# Reading an antibody interface with a Bacillus group-specific protein

The target, a group-specific protein from Bacillus: MRVFFRSESGELILDSKNEDVASLMAVLRETNSIKIGLFNYDVKKYKLEYYRHPKNEEPEKELNIILERNYNDQ

The starting antibody Fv: VH: QVQLVQSGAEVKKPGSSVKVSCKASGYTFTSHDLHWVRQAPGQGLEWMGWINPKNDNTQYNEKFKGRVTITADKSTSTAYMELSSLRSEDTAVYYCARLGDSLDYWGQGTTVTVSS VL: DIQMTQSPSSLSASVGDRVTITCKASQNIYIQLAWYQQKPGKAPKSLISSSSTLQSGVPSRFSGSGSGTDFTLTISSLQPEDFATYFCQQQFSQTVTFGQGTKVEIK

Predicted starting complex, target first:
């Protein structure tokens, strides 16, 4: 499942193919924060999207993690 | 109003050290990383490192690692950059800058001249 | 390290001209790029964060665009106060790099 980190306006901050999504989610639920590059973010919401391409039999899914810039240290 | 005020100009001999201060006001000192950036005469911007004043975590440009030390004093809201084993190519204006969504507030700069 | 390459290194333009400065990253930095203006003898001033977000107090004639590796700063109608050197800066890595700068001069 592909993971997308997006701003509140929908701009892509980072994306990854994360083979261990369960571990990622366990950490993010515990900390509610992530550092990407120079910036700290709070996780605002998780958005799981399912979609179906007409030629694909199995539905595809992606996890969108909406981030808000955090200026507080932790 | 956010303000970063740096210490005054320094003239140094090769082999010595310099310590530049950067006093912050107008915001919570620990809420933003502080960066140090230098600019040699007629040259571009060169990043030296940053500090998180809340936990003292730092990151340095590898070019300066071993010669540069960045520290912060929460009680005085002041960051410091110390550069050791000075050489003539260290002659530059040294800036501190606060990290918001970009380096949004800069100190006035501190000229360090290294000459024999 | 992520290398940032600006183009051109310098340019001459007239008041009222549209000026375009480009910045190329050596790898994908998504939207994580800032633009700065520096006038002689002064500290740099932030113009744009996150590729396209105009900073407070920056005139609307400045705009930024791009994602991935190719980024553009545009001045829609150059003014006399826009003579300066412009720098891009990647914000994607914990280690910062700047472009080499673009000097904008009046013709």
């Amino acid at each position: 499942m592909r993971v997308f980190f997006r701003s509140e306006s929908g701009e892509l901050i980072l994306d990854s193919k994360n083979e261990d999504v369960a571990s990622l989610m366990a950490v993010l639920r515990e900390t509610n924060s992530i550092k990407i590059g120079l910036f700290n973010y709070d996780v605002k919401k998780y958005k799981l999207e399912y979609y179906r391409h007409p030629k694909n039999e199995e539905p595809e899914k992606e996890l969108n993690i909406i981030l808000e810039r955090n200026y507080n240290d932790q | 109003q956010v303000q970063l005020v740096q210490s005054g100009a320094e003239v140094k001999k090769p082999g010595s050290s310099v310590k530049v201060s950067c006093k912050a006001s107008g915001y919570t000192f620990t809420s933003h990383d502080l960066h140090w950036v230098r600019q040699a005469p007629g040259q571009g911007l060169e990043w030296m490192g940053w500090i998180n004043p809340k936990n003292d975590n730092t990151q340095y440009n590898e070019k300066f690692k071993g010669r540069v030390t960045i520290t912060a004093d929460k009680s005085t809201s002041t960051a410091y950059m110390e550069l050791s084993s000075l050489r003539s190519e260290d002659t530059a204006v040294y800036y501190c800058a606060r990290l918001g969504d970009s380096l949004d507030y800069w100190g006035q700069g501190t000229t360090v001249t290294v000459s024999s | 390290d992520i290398q940032m390459t600006q183009s051109p290194s310098s340019l001459s333009a007239s008041v009222g001209d549209r000026v375009t400065i480009t910045c190329k990253a050596s790898q994908n930095i998504y939207i994580q790029l800032a633009w700065y203006q520096q006038k002689p003898g002064k500290a740099p001033k932030s113009l744009i964060s996150s590729s396209s977000t105009l900073q407070s107090g920056v005139p609307s004639r400045f705009s930024g665009s791009g994602s991935g590796t190719d980024f553009t700063l545009t001045i829609s109608s150059l003014q006399p106060e826009d003579f300066a050197t412009y720098f891009c800066q990647q914000q994607f890595s914990q280690t910062v790099t700047f472009g080499q700068g673009t000097k904008v001069e009046i013709k």

The site combines the target's stretch from E11 to D15, a largely hydrophobic patch from K35 to Y41, and the C-terminal segment from R69 onward. Initially, the light chain covers the first, the heavy chain meets the last, and both share the middle.

Antibody residues are labelled heavy or light and numbered sequentially along each chain; unlabelled residues are the target's. All structures and binding effects here are computed, and none is measured. Each mutant is compared with the baseline, the best design so far.

## Heavy H32Q, P53L and G100R

What happens when all three heavy CDRs change together?

Prediction: Affinity is higher, and this mutant becomes the baseline. Heavy R100 keeps glycine's backbone hydrogen bond to R69, while its long, positive side chain lies against Y71 and forms a salt bridge with D73. Heavy Q32 trades histidine's packing against Y71 for a hydrogen bond to its backbone. Heavy position 53 makes no steady contact either way. The new polar links plausibly help, though no swap is isolated.

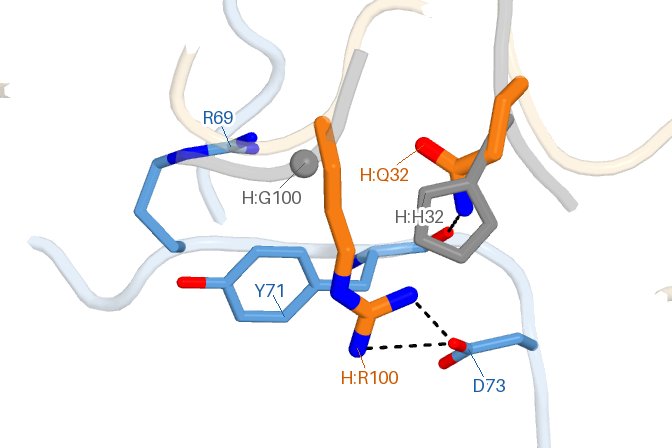
Heavy G100R and H32Q beside R69, Y71 and D73, with old side chains gray, new ones orange and target residues blue. Throughout, dashed lines are the polar contacts of just the one model drawn; only those that persist from model to model count as bonds in the text.

## Heavy L99M, light S52H and Q94W

How do methionine and two new rings fare?

Prediction: Affinity is lower. Light H52 gains a hydrogen bond to E11, but heavy M99 holds only F39 where leucine also held L38. Light W94 gives up glutamine's bond to the G37 backbone, and light V96 loses L38. Poorer coverage of the hydrophobic patch may outweigh the gain.

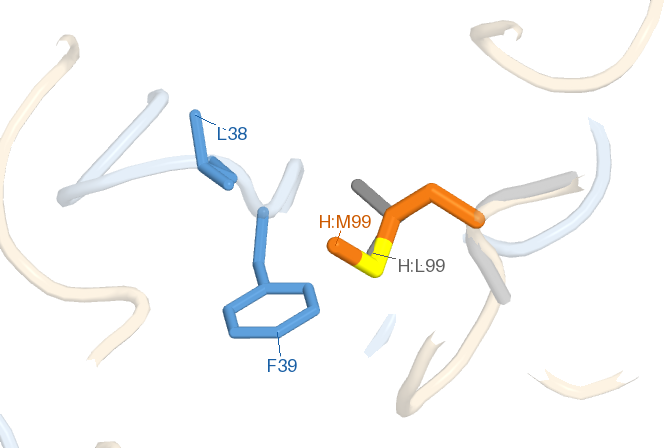
Heavy L99M beside L38 and F39.

## Heavy S31G, Q32K and L99F

What follows from reworking CDR-H1 and making heavy position 99 aromatic?

Prediction: The mutant has lower affinity. Heavy F99 retains L38 and F39, and salt bridges appear from heavy K32 to D73 and heavy D33 to K35. However, heavy position 32 loses its bond to Y71's backbone, and heavy G31 largely releases N72. Added charge pairs evidently guarantee nothing.

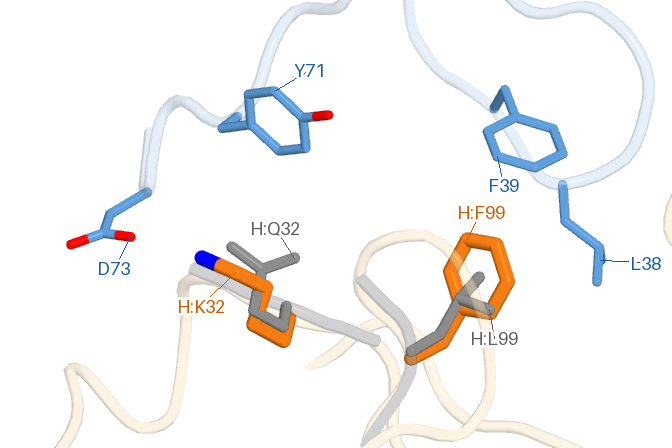
Heavy L99F and Q32K with L38, F39, Y71 and D73.

## Heavy S31I, light Y30F and F92Y

What if one light-chain ring loses a hydroxyl, another gains one, and CDR-H1 takes an isoleucine?

Prediction: Affinity falls sharply. Light F30 still covers L12 through L14 but cannot make tyrosine's hydrogen bond to D15. Heavy I31 leaves N72, while heavy Q32 and R100 lose their polar links to Y71 and D73. Gains elsewhere, including a backbone bond from light Y92 to G37, apparently fail to compensate.

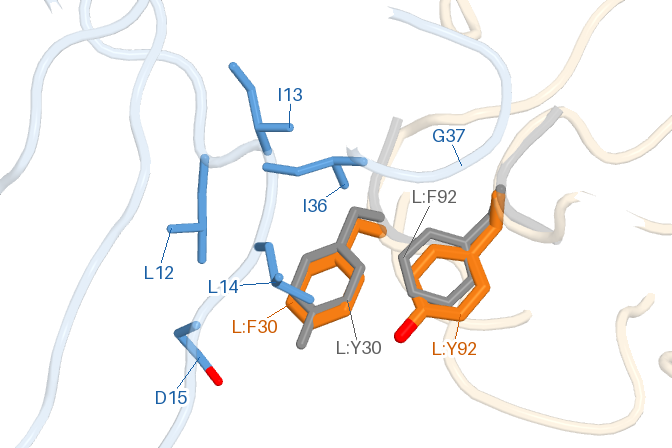
Light Y30F and F92Y with L12 through D15, I36 and G37.

## Heavy S31H, R100N and light Y30H

How does the interface respond to two histidines and an asparagine?

Prediction: Much lower affinity results, and the complex cannot be modelled reliably. The baseline uses heavy S31 at N72, heavy R100 at R69, Y71 and D73, and light Y30 along L12 through D15. Shortening the last two may weaken both flanks at once.

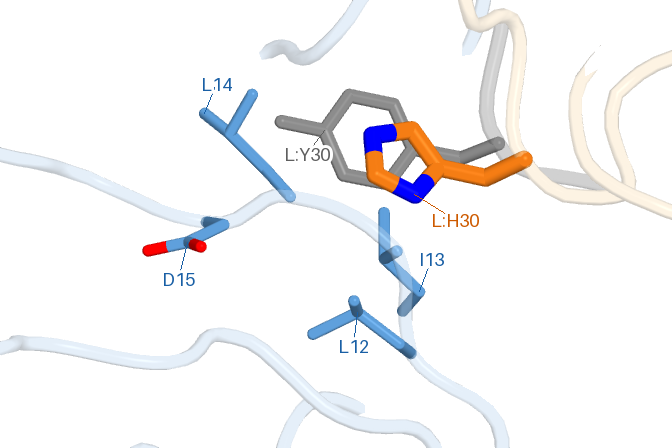
Light Y30H beside L12 through D15.

## Light Y30V, S52G and F92I

What do smaller side chains do across the light CDRs?

Prediction: They lower affinity. Light V30 reaches only L12, giving up I13, L14 and D15. Light I92 bonds to G37 through its backbone but loses L14, and light G52 sheds a marginal contact with E11. Uncovering hydrophobic L14 is a likely cost.

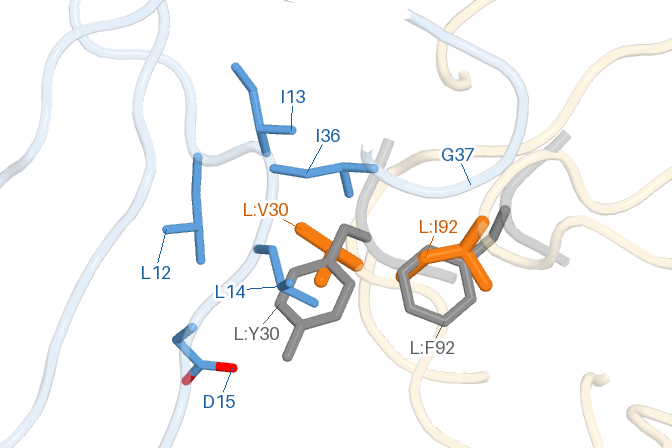
Light Y30V and F92I with L12 through D15, I36 and G37.

## Heavy Q32H, light Q32F and F92L

What if heavy histidine returns while phenylalanine moves from CDR-L3 to CDR-L1?

Prediction: Affinity ends up lower. Light F32 settles against I13, I36 and F39, which glutamine only skims. Meanwhile, light L92 slackens on L14 and heavy H32 lacks the bond to Y71's backbone. Those losses could mask useful new packing.

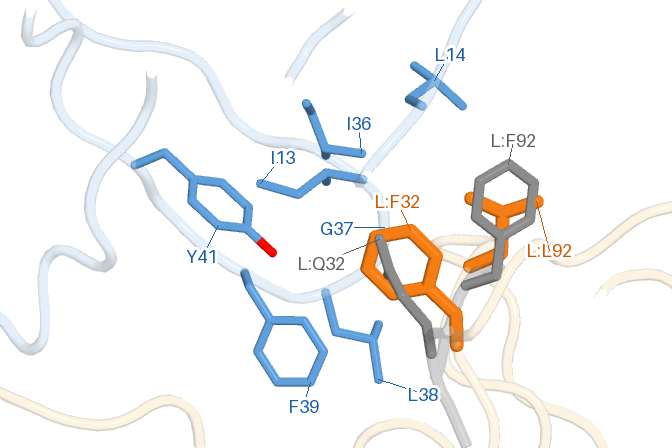
Light Q32F and F92L with I13, L14, I36 through F39, and Y41.

## Heavy L99D, D101W and light I31E

What comes of rearranging the charges in CDR-H3 and CDR-L1?

Prediction: Affinity is far lower, with no dependable binding geometry. Judging from the baseline, heavy D99 would put charge against greasy L38 and F39, and light E31 would face like-charged E11. Heavy W101 also removes the carboxylate that pairs with R69 and hydrogen-bonds to Y71.

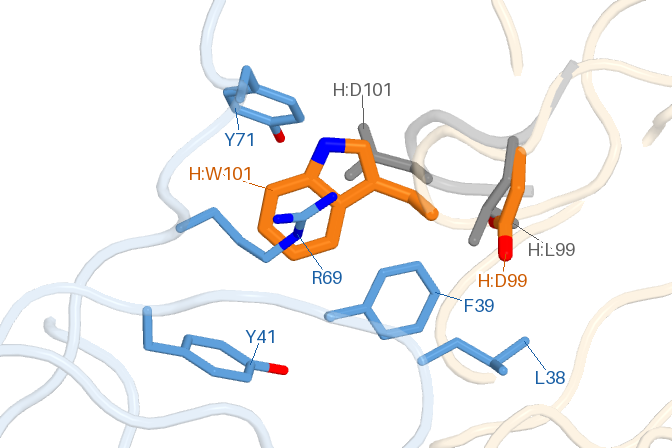
Heavy D101W and L99D, laid onto the baseline's pose, with L38, F39, Y41, R69 and Y71.

## Heavy S31R and R100E

What if arginine moves to CDR-H1 and glutamate takes its place?

Prediction: This pair lowers affinity. Heavy E100 loses the R69 backbone bond, the Y71 packing and the salt bridge to D73, whose charge it now shares. Heavy R31 leaves N72 and only brushes Y71 and D73, so it seems a poor substitute. Heavy Q32 also loses its bond to Y71.

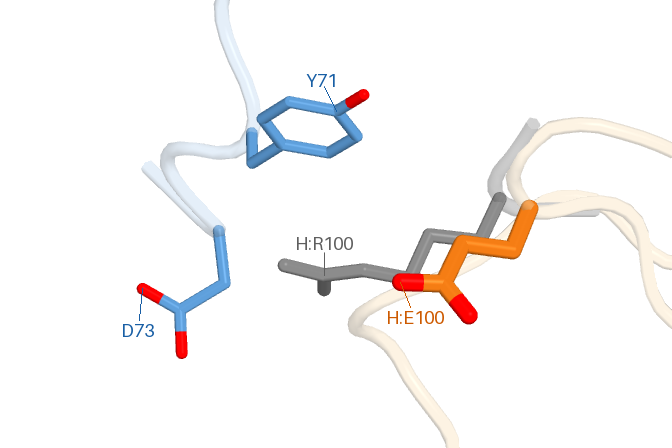
Heavy R100E beside Y71 and D73.

## Heavy L99M, D101F and light I31L

How does an all-hydrophobic set of swaps in CDR-H3 and CDR-L1 perform?

Prediction: Affinity drops steeply, and the antibody's placement is uncertain. The swaps at heavy 99, facing L38 and F39, and light 31, facing E11, are chemically mild. Heavy F101 is the stronger suspect because it cannot replace aspartate's polar bonds to R69 and Y71.

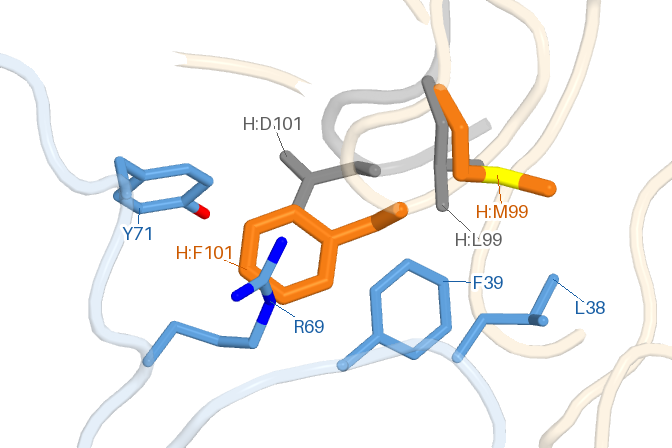
Heavy D101F and L99M, laid onto the baseline's pose, with L38, F39, R69 and Y71.

## Heavy H35G, light Y30E and S52T

What happens when two rings go and CDR-L2 gains a methyl group?

Prediction: Affinity is much lower, and no trustworthy arrangement emerges. Heavy H35 and light S52 only graze L38 and E11 in the baseline. Light Y30E probably matters more, since it removes the ring over L12 through L14 and brings negative charge toward D15.

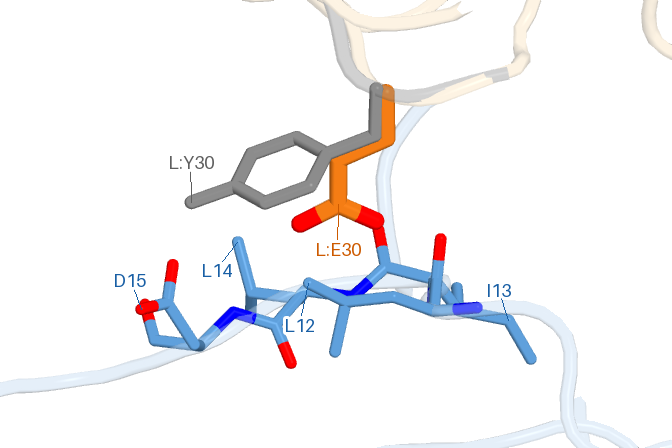
Light Y30E, laid onto the baseline's pose, with L12 through D15.

## Heavy S31D, light Y30W and V96R

What do a larger ring and two new charges bring?

Prediction: They bring far lower affinity and an unresolved binding mode. Light W30 lacks the hydroxyl suited to D15, light R96 puts bulk and charge where valine meets L38, and heavy D31 alters the contact with N72. Any of these could contribute.

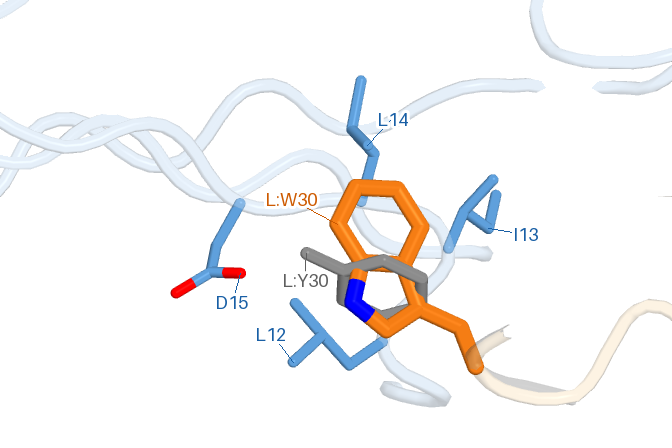
Light Y30W, laid onto the baseline's pose, with L12 through D15.

## Heavy D33S and light V96A

What follows from trimming two side chains near L38, in CDR-H1 and CDR-L3?

Prediction: Affinity is higher, and both swaps enter the baseline. Where aspartate only brushes L38, heavy S33 rests against the terminal Q74 and hydrogen-bonds to it through its backbone. Heavy T30 and L53 add backbone bonds to Q74, and heavy N52 closes against it. A smaller, neutral residue may make room for the target's tail.

Light A96 loosens its hold on L38, heavy Q32 loses its Y71 bond, and heavy R100 loses its D73 salt bridge. Those contacts appear dispensable in this arrangement.

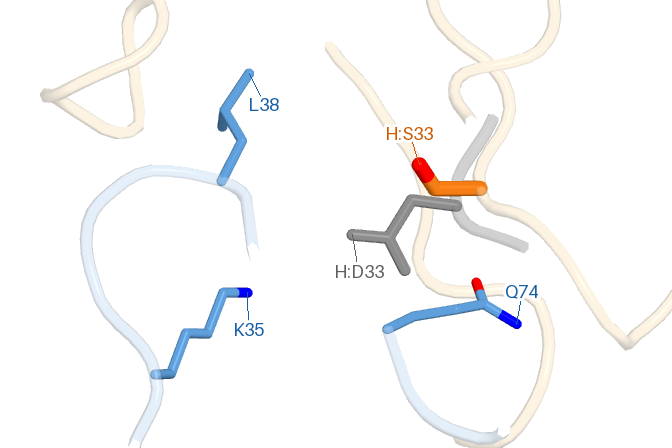
Heavy D33S with K35, L38 and Q74.

## Light I31K, Q32F and T95P

How does the light chain take a lysine, a phenylalanine and a proline?

Prediction: Affinity rises, making this mutant the baseline. Light K31 keeps isoleucine's contact with E11 and adds a salt bridge. Light F32 exchanges glutamine's current hydrogen bonds to I36 and Y41 for hydrophobic packing against I13, I36 and F39. Light position 95 has no steady contact before or after, though light Q94 now meets L38 and light F92 releases I36.

Light Q32F earlier accompanies lower predicted affinity, so its companions and background seem to matter.

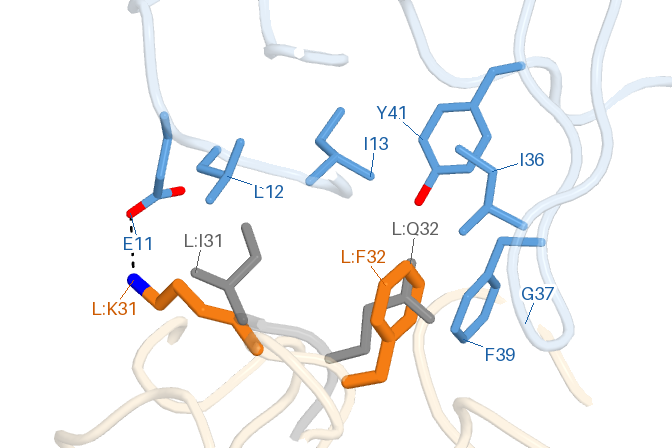
Light Q32F and I31K with E11 through I13, I36, G37, F39 and Y41.

## Heavy H35W, R100M and light F92W

What about two tryptophans near the central patch and a neutral heavy position 100?

Prediction: Affinity is far lower. Heavy M100 preserves arginine's contacts with R69 and Y71, and heavy W35 gains packing against L38. But light W92 leaves L14 for I36 and G37, and heavy T30, S33 and L53 lose their bonds to Q74. The added bulk may dislodge the tail.

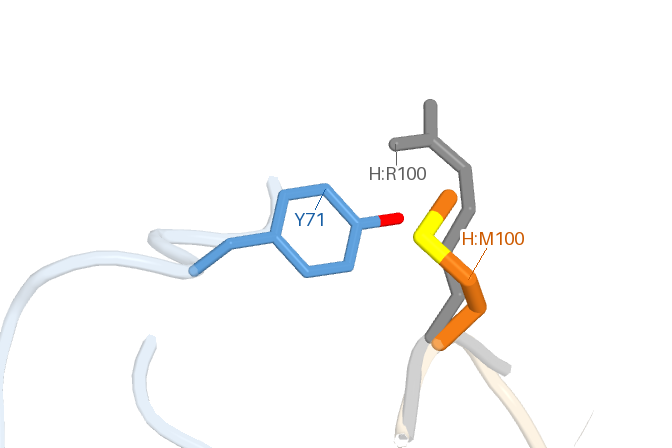
Heavy R100M beside Y71, with the baseline laid onto the mutant's pose.

## Heavy Q32V, L53S and light K31Y

What if two heavy side chains shrink while tyrosine replaces lysine in CDR-L1?

Prediction: Affinity falls a long way. Heavy V32 and S53 each add hydrogen bonding to Q74, but heavy W50 loses Q74 and heavy K54 loses its bond to N72's backbone. Light Y31 abandons the E11 salt bridge for contact with L12. These losses may contribute, although they do not clearly explain so large a fall.

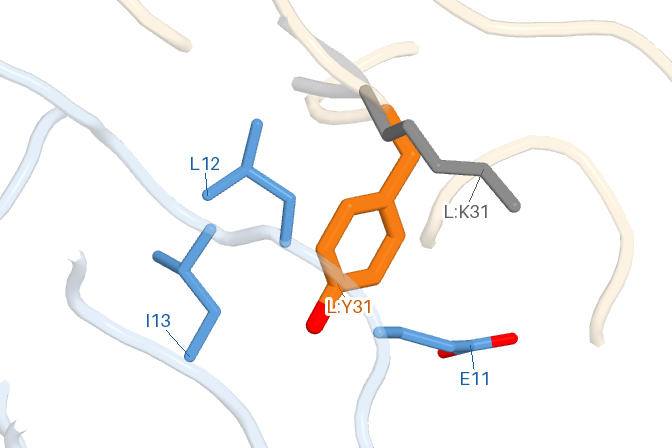
Light K31Y with E11, L12 and I13.

## Heavy R100Y, light K31R and F32L

How does the design respond when CDR-H3 gains a ring and CDR-L1 loses one but keeps its charge?

Prediction: Affinity is lower. Heavy Y100 retains R69 and Y71 and adds a backbone bond to Q74, while light R31 preserves the E11 salt bridge. Light L32 reaches only F39, so losing I13 and I36 is the most visible explanation.

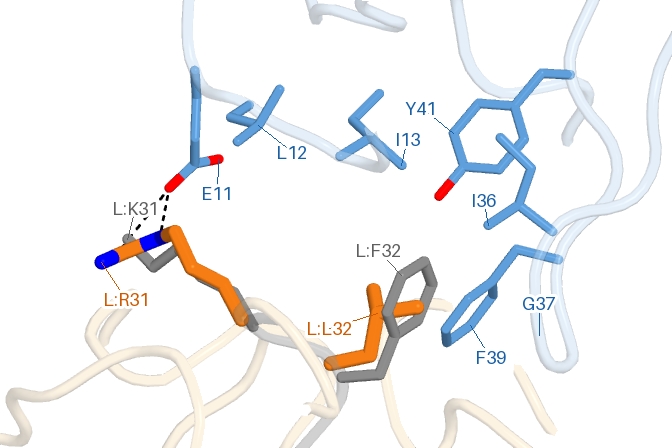
Light F32L and K31R with E11 through I13, I36, G37, F39 and Y41.

## What this target wants from a binder

The best design carries heavy H32Q, D33S, P53L and G100R with light I31K, Q32F, T95P and V96A. Its predicted affinity is far higher than the starting antibody's, and its interface is modelled with confidence.

Its sequence: VH: QVQLVQSGAEVKKPGSSVKVSCKASGYTFTSQSLHWVRQAPGQGLEWMGWINLKNDNTQYNEKFKGRVTITADKSTSTAYMELSSLRSEDTAVYYCARLRDSLDYWGQGTTVTVSS VL: DIQMTQSPSSLSASVGDRVTITCKASQNIYKFLAWYQQKPGKAPKSLISSSSTLQSGVPSRFSGSGSGTDFTLTISSLQPEDFATYFCQQQFSQPATFGQGTKVEIK

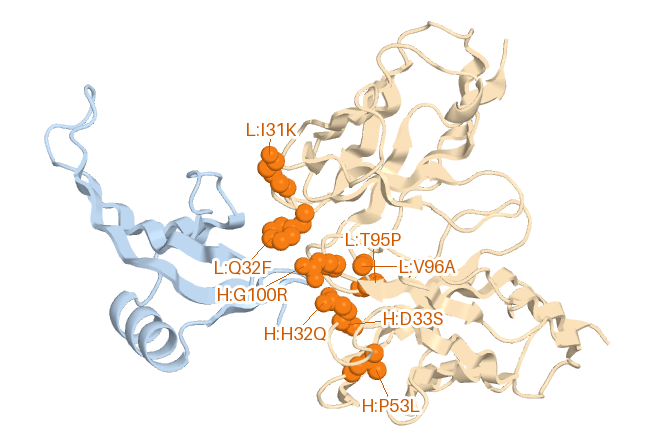
The final complex, with the target pale blue, the antibody pale orange and side chains that differ from the start as orange spheres.

Because every mutant combines swaps, individual preferences remain inferences. On the light chain, the predictions favor Y30, whose ring covers L12 through L14 while its hydroxyl reaches D15, and a positive residue at 31 opposite E11. They favor phenylalanine at light 32 to span I13, I36 and F39, and at light 92 to cover L14. Light Q91 and Q94 rest against L38.

On the heavy chain, they favor leucine at 99 against L38 and F39, arginine at 100 alongside Y71, and aspartate at 101 to pair with R69. A small, neutral residue at heavy 33 seems to let CDR-H1 and CDR-H2 enclose Q74, largely through backbone hydrogen bonds.

The predictions argue against replacing light Y30 or heavy D101, placing charge against L38, setting acids opposite E11, D15 or D73, and adding bulk near the central patch. An extra hydrogen bond or salt bridge is no assurance of higher predicted affinity when established contacts are lost alongside it.